Antibody substitutions against a DUF3006 protein

The target was a DUF3006 domain-containing protein from Coriobacteriales, possibly just one domain of it.

Target sequence: MRGIVDRIEEGYAVVEHDDLTFSDIPLRELSPEIAQGDCIHLVDGRWTIDRNRTESRKRHITEKMRQLFRES

Its site was a largely acidic surface of strands, with adjoining loops and a little helix. The binder was an antibody Fv, numbered here sequentially along each chain.

Starting design: VH: QVQLVQSGAEVKKPGSSVKVSCRASGGDFIRSGISWVRQAPGQGLEWMGGIRISNGRSHYAQKFQGRVTITADASTSTAYMELSSLRSEDTAVYYCARTEKPRGGSSGRSSRGFEYWGQGTLVTVSS VL: AIRMTQSPSSVSASVGDRVTITCRASQSIYYNLAWYQQKPGKAPKLLIYSASSLQSGVPSRFSGSGSGTDFTLTISSLQPEDFATYYCQQRLMPPYTFGPGTKVDIK

Modelled complex:
Amino acid sequence: MRGIVDRIEEGYAVVEHDDLTFSDIPLRELSPEIAQGDCIHLVDGRWTIDRNRTESRKRHITEKMRQLFRES
Amino acid sequence: QVQLVQSGAEVKKPGSSVKVSCRASGGDFIRSGISWVRQAPGQGLEWMGGIRISNGRSHYAQKFQGRVTITADASTSTAYMELSSLRSEDTAVYYCARTEKPRGGSSGRSSRGFEYWGQGTLVTVSS
Amino acid sequence: AIRMTQSPSSVSASVGDRVTITCRASQSIYYNLAWYQQKPGKAPKLLIYSASSLQSGVPSRFSGSGSGTDFTLTISSLQPEDFATYYCQQRLMPPYTFGPGTKVDIK
Repeated sequence: MRGIVDRIEEGYAVVEHDDLTFSDIPLRELSPEIAQGDCIHLVDGRWTIDRNRTESRKRHITEKMRQLFRES
Repeated sequence: QVQLVQSGAEVKKPGSSVKVSCRASGGDFIRSGISWVRQAPGQGLEWMGGIRISNGRSHYAQKFQGRVTITADASTSTAYMELSSLRSEDTAVYYCARTEKPRGGSSGRSSRGFEYWGQGTLVTVSS
Repeated sequence: AIRMTQSPSSVSASVGDRVTITCRASQSIYYNLAWYQQKPGKAPKLLIYSASSLQSGVPSRFSGSGSGTDFTLTISSLQPEDFATYYCQQRLMPPYTFGPGTKVDIK
């Protein structure tokens, strides 16, 4: 199961899934450095940041925003 | 006032396929997800899969992987579920249900249920 | 997949009775649980989300509690219109499995 942290609330991360369903995961169940935009997945019963997908997603978003703001 | 209207009942032979439609009105279809849930006569509810409309990504329960295809057409605000290789055990009412991005807020919970459901489509597979 | 069970499978009760239905998940789902009511020939109707949050338009006699693996739906004073089957559903991760249902008969 994979998801993206949509936002951090007090005590929870709001996680968006591939099918646009949202779940709330207590922050104590996640890495202390968890942040909005992090991709997470369940590995052996533990929620783990997927750092490769997180970085790939960040690069993709940055490139899209650069293209959007190049026009003038 | 989201509404979901499904296609009519179908009678099918074993081995054939069925495609059920779900037309949405109200709300923001492109920013929503559509799930499919079925219920065999006298039985409980079974989640089959869903689709994220904005990017067309589908996700299926393992049980249906390889037999179900869920698609959507944003221009007509319609989602589809196609189930192939039909068996008598596939006789059921098939529902579409809408998932929405939860509204933000300090007290708002994001884990929502299916608030909006279609009326259901009976598919009968006669042997 | 996360398995969901419900207890009891059915109950007969009188108008005015307090009815309690339990739902158990095979692993912690925190509070990612929904409750639905379904009447014969109708689509399910959402009652409770996030274990204890009452859906808009649902009578206050319905309440939900619990977290982790054990959850309860309570009808504080059963009404004739509450004759239905009640389902829980985990919403932590796909497949979003439902419990097998609890049928409530008014007697």

The heavy chain faced target Asp6, Glu16 and Phe22, while the light chain lay along target Ser23 and Asp24 and reached Trp47. All structures and outcomes below were computed, so they are plausible predictions that no experiment has checked. Each mutant was made from, and compared with, the best design so far, the incumbent.

1. With valine in place of heavy Lys101 and tyrosine in place of heavy Ser110, the mutant ranked worse. The lysine had formed a salt bridge with target Asp6, and the serine a hydrogen bond with target Arg7. No reliable pose emerged, with lost charge and added bulk both possible causes.

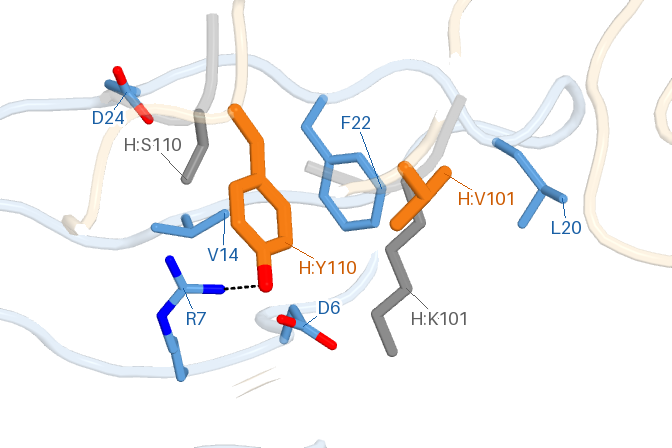
Valine at heavy 101 and tyrosine at heavy 110 near target Asp6, Arg7 and Phe22, with old side chains gray, new ones orange and target residues blue. Only one of the repeated predictions is pictured each time, with dashes for its possible hydrogen bonds; the text follows the consensus of the predictions, so the two can differ.

2. Lysine in place of light Arg91 and alanine in place of light Pro94 left the ranking about level, and the incumbent stayed. The lysine kept the backbone hydrogen bond to target Ser23. The proline's packing on target Met1 disappeared, perhaps offset by a new backbone bond between heavy Gly108 and target Tyr12.

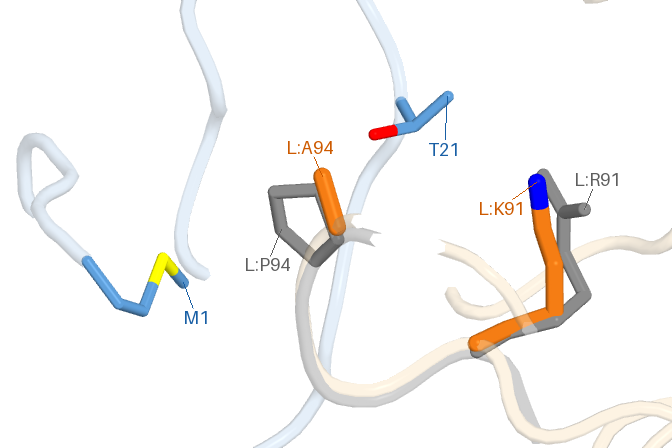
Lysine at light 91 and alanine at light 94, with target Met1 and Thr21.

3. Leucine in place of heavy Pro102, arginine in place of heavy Ser111 and proline in place of light Leu92 made the modelled interaction far weaker. The old residues had touched target Phe22, Asp24 and Ser23, respectively, the last two through backbone hydrogen bonds. Proline lacks an amide hydrogen and may have disrupted that pairing, but the new pose was uncertain.

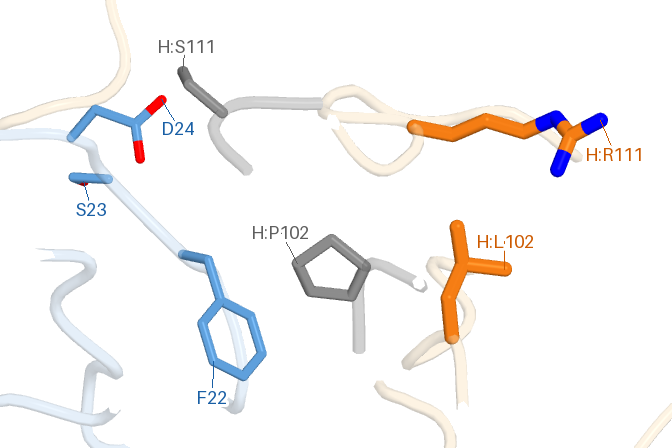
Leucine at heavy 102 and arginine at heavy 111, overlaid on the incumbent's pose beside target Phe22 and Asp24.

4. Arginine in place of heavy Ser111, on its own, was predicted to bind more weakly. This mutant could not be placed reliably, and a long side chain may not fit where serine's backbone met target Asp24. The milder loss suggested that the previous mutant's other substitutions had added harm.

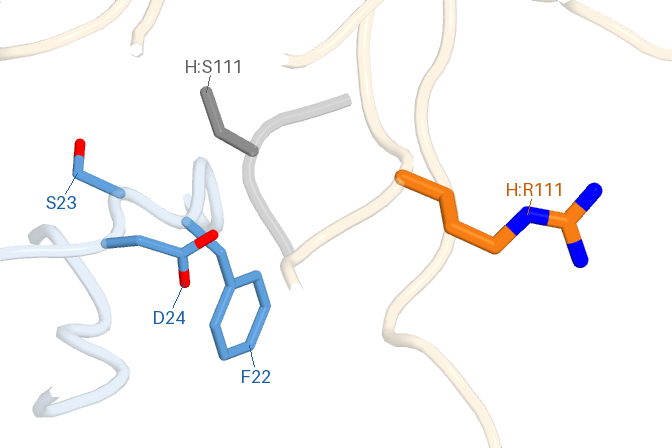
Arginine at heavy 111, overlaid on the incumbent's pose beside target Phe22, Ser23 and Asp24.

5. With tyrosine in place of heavy Gly50, valine in place of light Leu92 and leucine in place of light Met93, the modelled interface deteriorated sharply. Both light residues had rested against target Trp47, and the glycine had grazed target Asp19. Without a dependable pose, altered hydrophobic packing could not be distinguished from crowding by tyrosine.

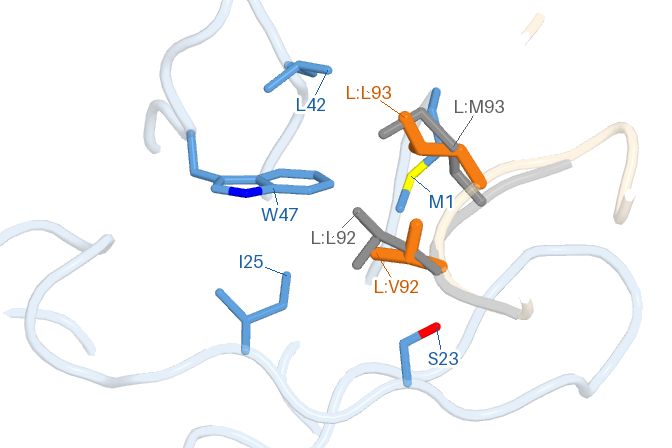
Valine at light 92 and leucine at light 93, overlaid on the incumbent's pose beside target Met1, Leu42 and Trp47.

6. Phenylalanine in place of heavy Pro102 and alanine in place of light Asn32 ranked far worse. The proline had lain against target Phe22, and the asparagine had hydrogen-bonded to the backbone of target Asp24. The new arrangement was unresolved, but losing either the rigid ring or the amide could have mattered.

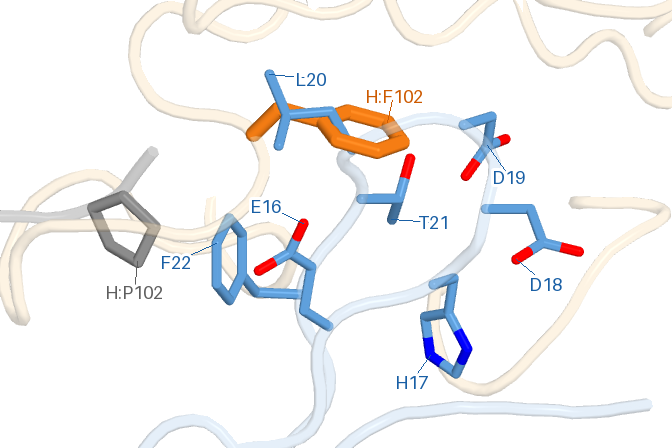
Phenylalanine at heavy 102, overlaid on the incumbent's pose beside target Leu20 and Phe22.

7. The mutant with lysine in place of heavy Arg52 was predicted to bind more tightly and became the incumbent. Like arginine, lysine formed a salt bridge with target Glu16 and packed against Asp19 and Leu20, so the contacts did not explain the gain.

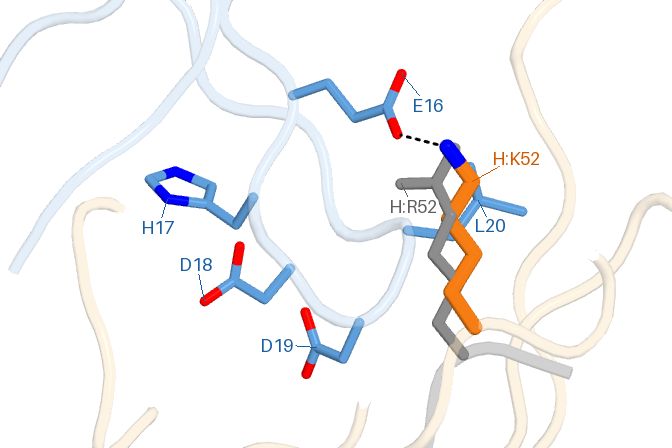
Lysine at heavy 52, with target Glu16, Asp19 and Leu20.

8. Given arginine in place of light Tyr30 and asparagine in place of light Leu92, the antibody was expected to be a much weaker binder. The tyrosine had covered target Ile25, Pro26 and Glu29, and both residues had contacted target Trp47. No trustworthy pose remained, perhaps because strongly polar side chains suited this mostly hydrophobic patch poorly.

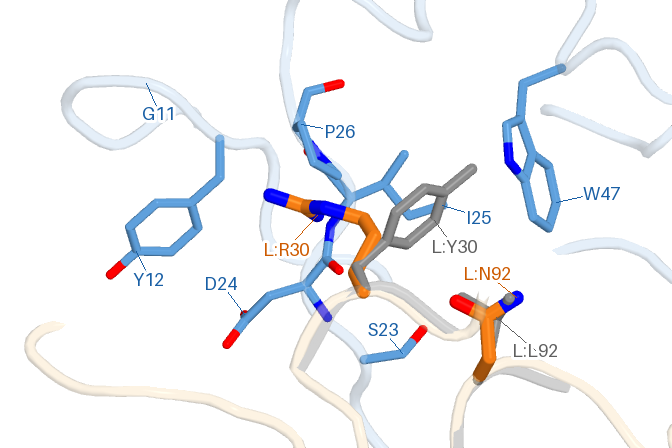
Arginine at light 30 and asparagine at light 92, overlaid on the incumbent's pose beside target Ile25, Pro26 and Trp47.

9. With threonine in place of heavy Ile53 and arginine in place of heavy Glu100, the modelled interface improved, and both were carried forward. Neither position made substantial contact before or after. Elsewhere, light Tyr96 gained packing on target Asp19, and light Tyr31 lost a hydrogen bond to target Asp24. These shifts explained little, though reversing a negative charge near an acidic surface may have helped.

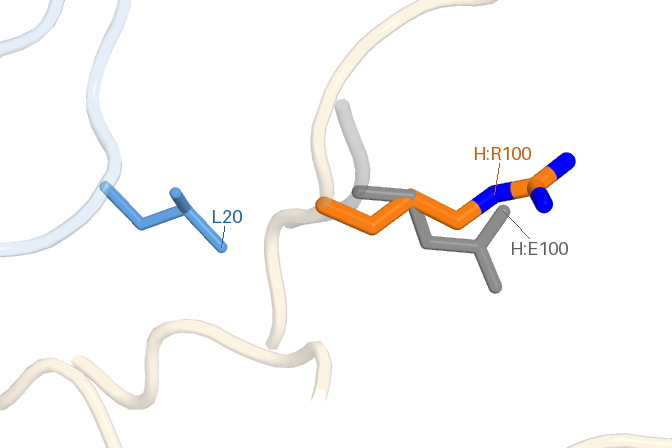
Arginine at heavy 100, with target Leu20.

10. Arginine in place of light Tyr31, tyrosine in place of light Asn32 and leucine in place of light Tyr96 greatly weakened the modelled interaction. Light Tyr31 had been marginal, whereas Asn32 had hydrogen-bonded to target Asp24, and light Tyr96 to target His17 and Asp19. The mutant had no convincing placement, and no single substitution could be blamed.

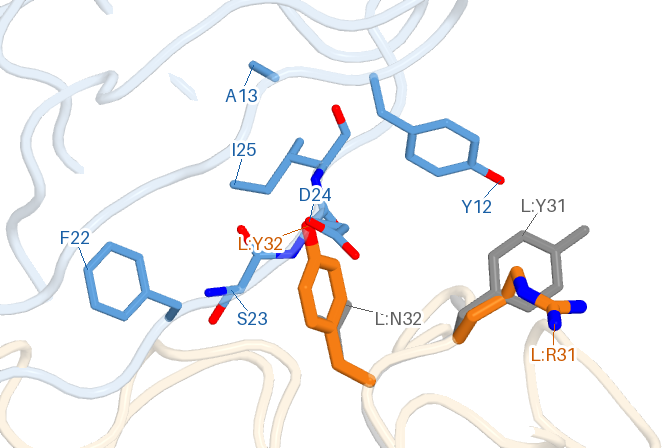
Arginine at light 31 and tyrosine at light 32, overlaid on the incumbent's pose beside target Tyr12, Ser23 and Asp24.

11. Asparagine in place of heavy Gly50 ranked far worse. It hydrogen-bonded to and packed against target Asp19, which glycine had only brushed, but heavy Thr99 lost its bond to the backbone of target Leu20. Glycine probably left room that this part of the target needed.

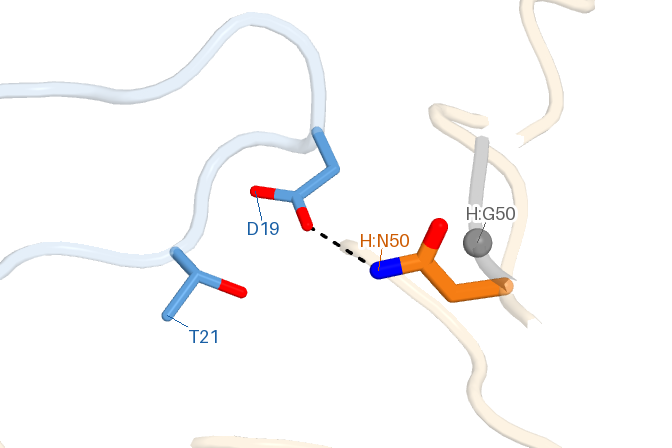
Asparagine at heavy 50, with target Asp19 and Thr21.

12. With arginine in place of heavy Lys101, lysine in place of heavy Arg109 and leucine in place of light Tyr96, the modelled interaction got stronger, giving a new incumbent. Heavy Arg101 kept the contacts with target Asp6 and Phe22 and added a salt bridge to Glu16, while heavy 109 stayed peripheral. Light Leu96 retained only the packing on target Thr21, and light Met93 left target Trp47. Heavy Gly105 and Ser110 gained hydrogen bonds to target Glu9 and Asp24, respectively. Arginine's broad guanidinium group plausibly helped, although its effect was not isolated.

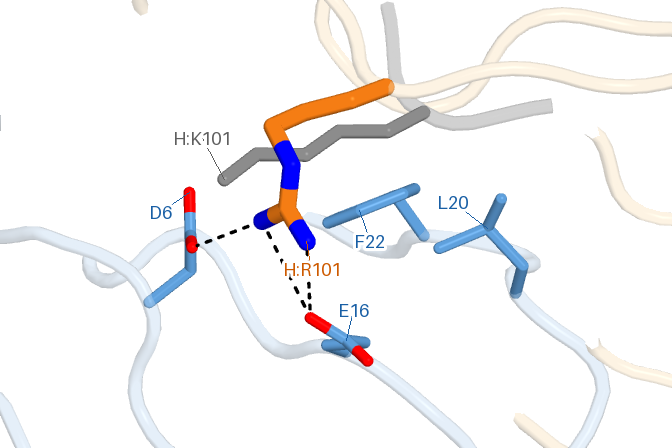
Arginine at heavy 101, with target Asp6, Glu16 and Phe22.

13. Glycine in place of both heavy Arg103 and heavy Ser110 made little difference to predicted binding, and neither was kept. Heavy 103 lost its backbone bond to target Arg7, and heavy 110 retained only its backbone bond to target Asp24. New backbone bonds from heavy Gly108 to target Arg7 and Tyr12 may have helped compensate.

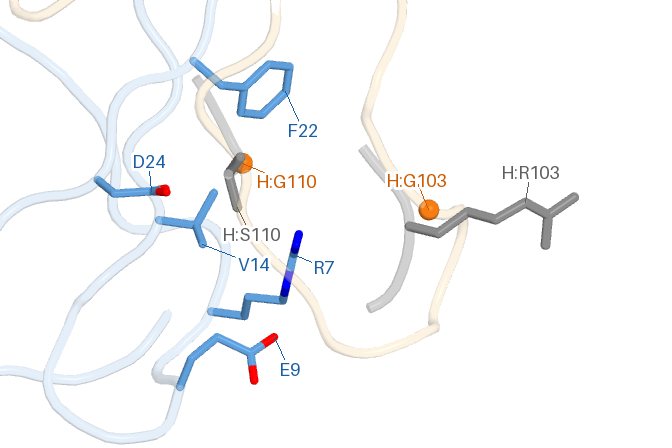
Glycines at heavy 103 and 110, with target Arg7, Val14 and Asp24.

14. The mutant carrying aspartate in place of heavy Gly33, isoleucine in place of heavy Ser111 and threonine in place of light Arg91 was predicted to bind far more weakly. Only the serine had made a firm contact, through its backbone to target Asp24. The pose was unreliable, but bulk there or an acid near target Asp19 could have been costly.

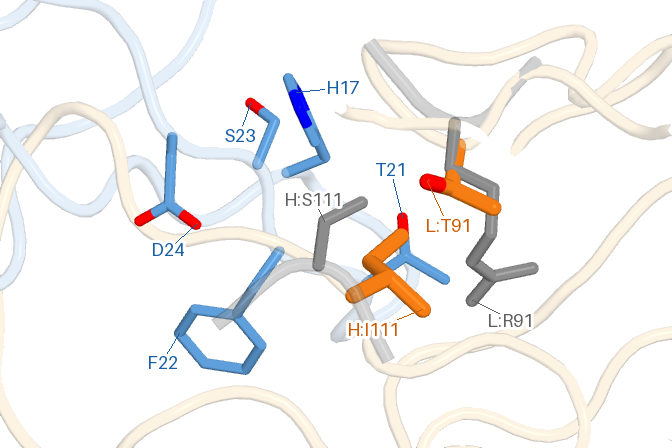
Isoleucine at heavy 111 and threonine at light 91, overlaid on the incumbent's pose beside target Phe22, Ser23 and Asp24.

15. With leucine in place of heavy Arg101, the modelled interface deteriorated. Leucine packed against target Leu20 and Phe22 but could not form the salt bridges to Asp6 and Glu16. Heavy Thr99, Gly105 and Ser110 also lost hydrogen bonds, although light Tyr31 regained its bond to target Asp24. Hydrophobic contact apparently could not replace positive charge here.

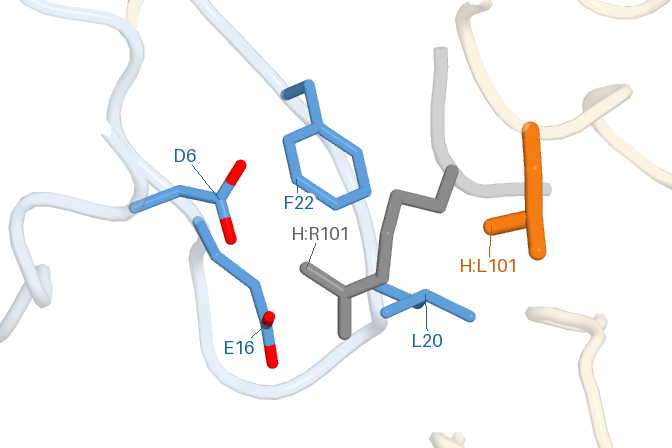
Leucine at heavy 101, with target Asp6, Glu16, Leu20 and Phe22.

The best design was mutant 12, which ranked far better than the start and had a confidently predicted interface. It carried heavy Lys52, Thr53, Arg100, Arg101 and Lys109, with light Leu96.

Final design: VH: QVQLVQSGAEVKKPGSSVKVSCRASGGDFIRSGISWVRQAPGQGLEWMGGIKTSNGRSHYAQKFQGRVTITADASTSTAYMELSSLRSEDTAVYYCARTRRPRGGSSGKSSRGFEYWGQGTLVTVSS VL: AIRMTQSPSSVSASVGDRVTITCRASQSIYYNLAWYQQKPGKAPKLLIYSASSLQSGVPSRFSGSGSGTDFTLTISSLQPEDFATYYCQQRLMPPLTFGPGTKVDIK

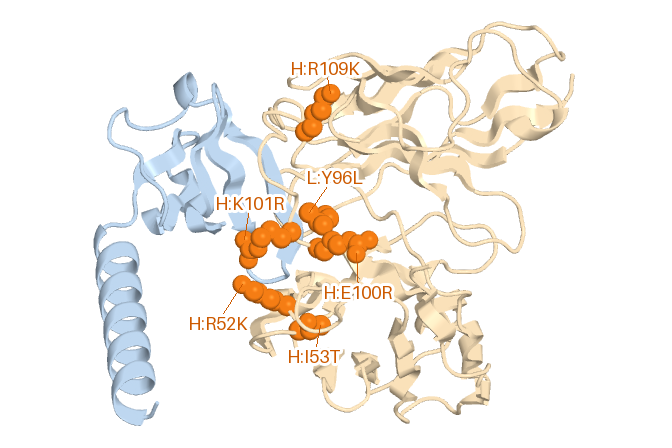
The whole final complex, with the target pale blue, the binder pale orange and side chains that differ from the start as orange spheres.

The predictions favored positive charge facing target Asp6 and Glu16, with lysine at heavy 52 and arginine at heavy 101. Along target Phe22 to Asp24, they favored a small serine at heavy 111 and, judging only from combined substitutions, proline at heavy 102 and asparagine at light 32. Similarly mixed evidence supported aromatic light Tyr30 and hydrophobic light Leu92 beside target Trp47. They disfavored removing the charge at heavy 101 or enlarging heavy Ser111 or Gly50, even when the larger side chain offered a new hydrogen bond.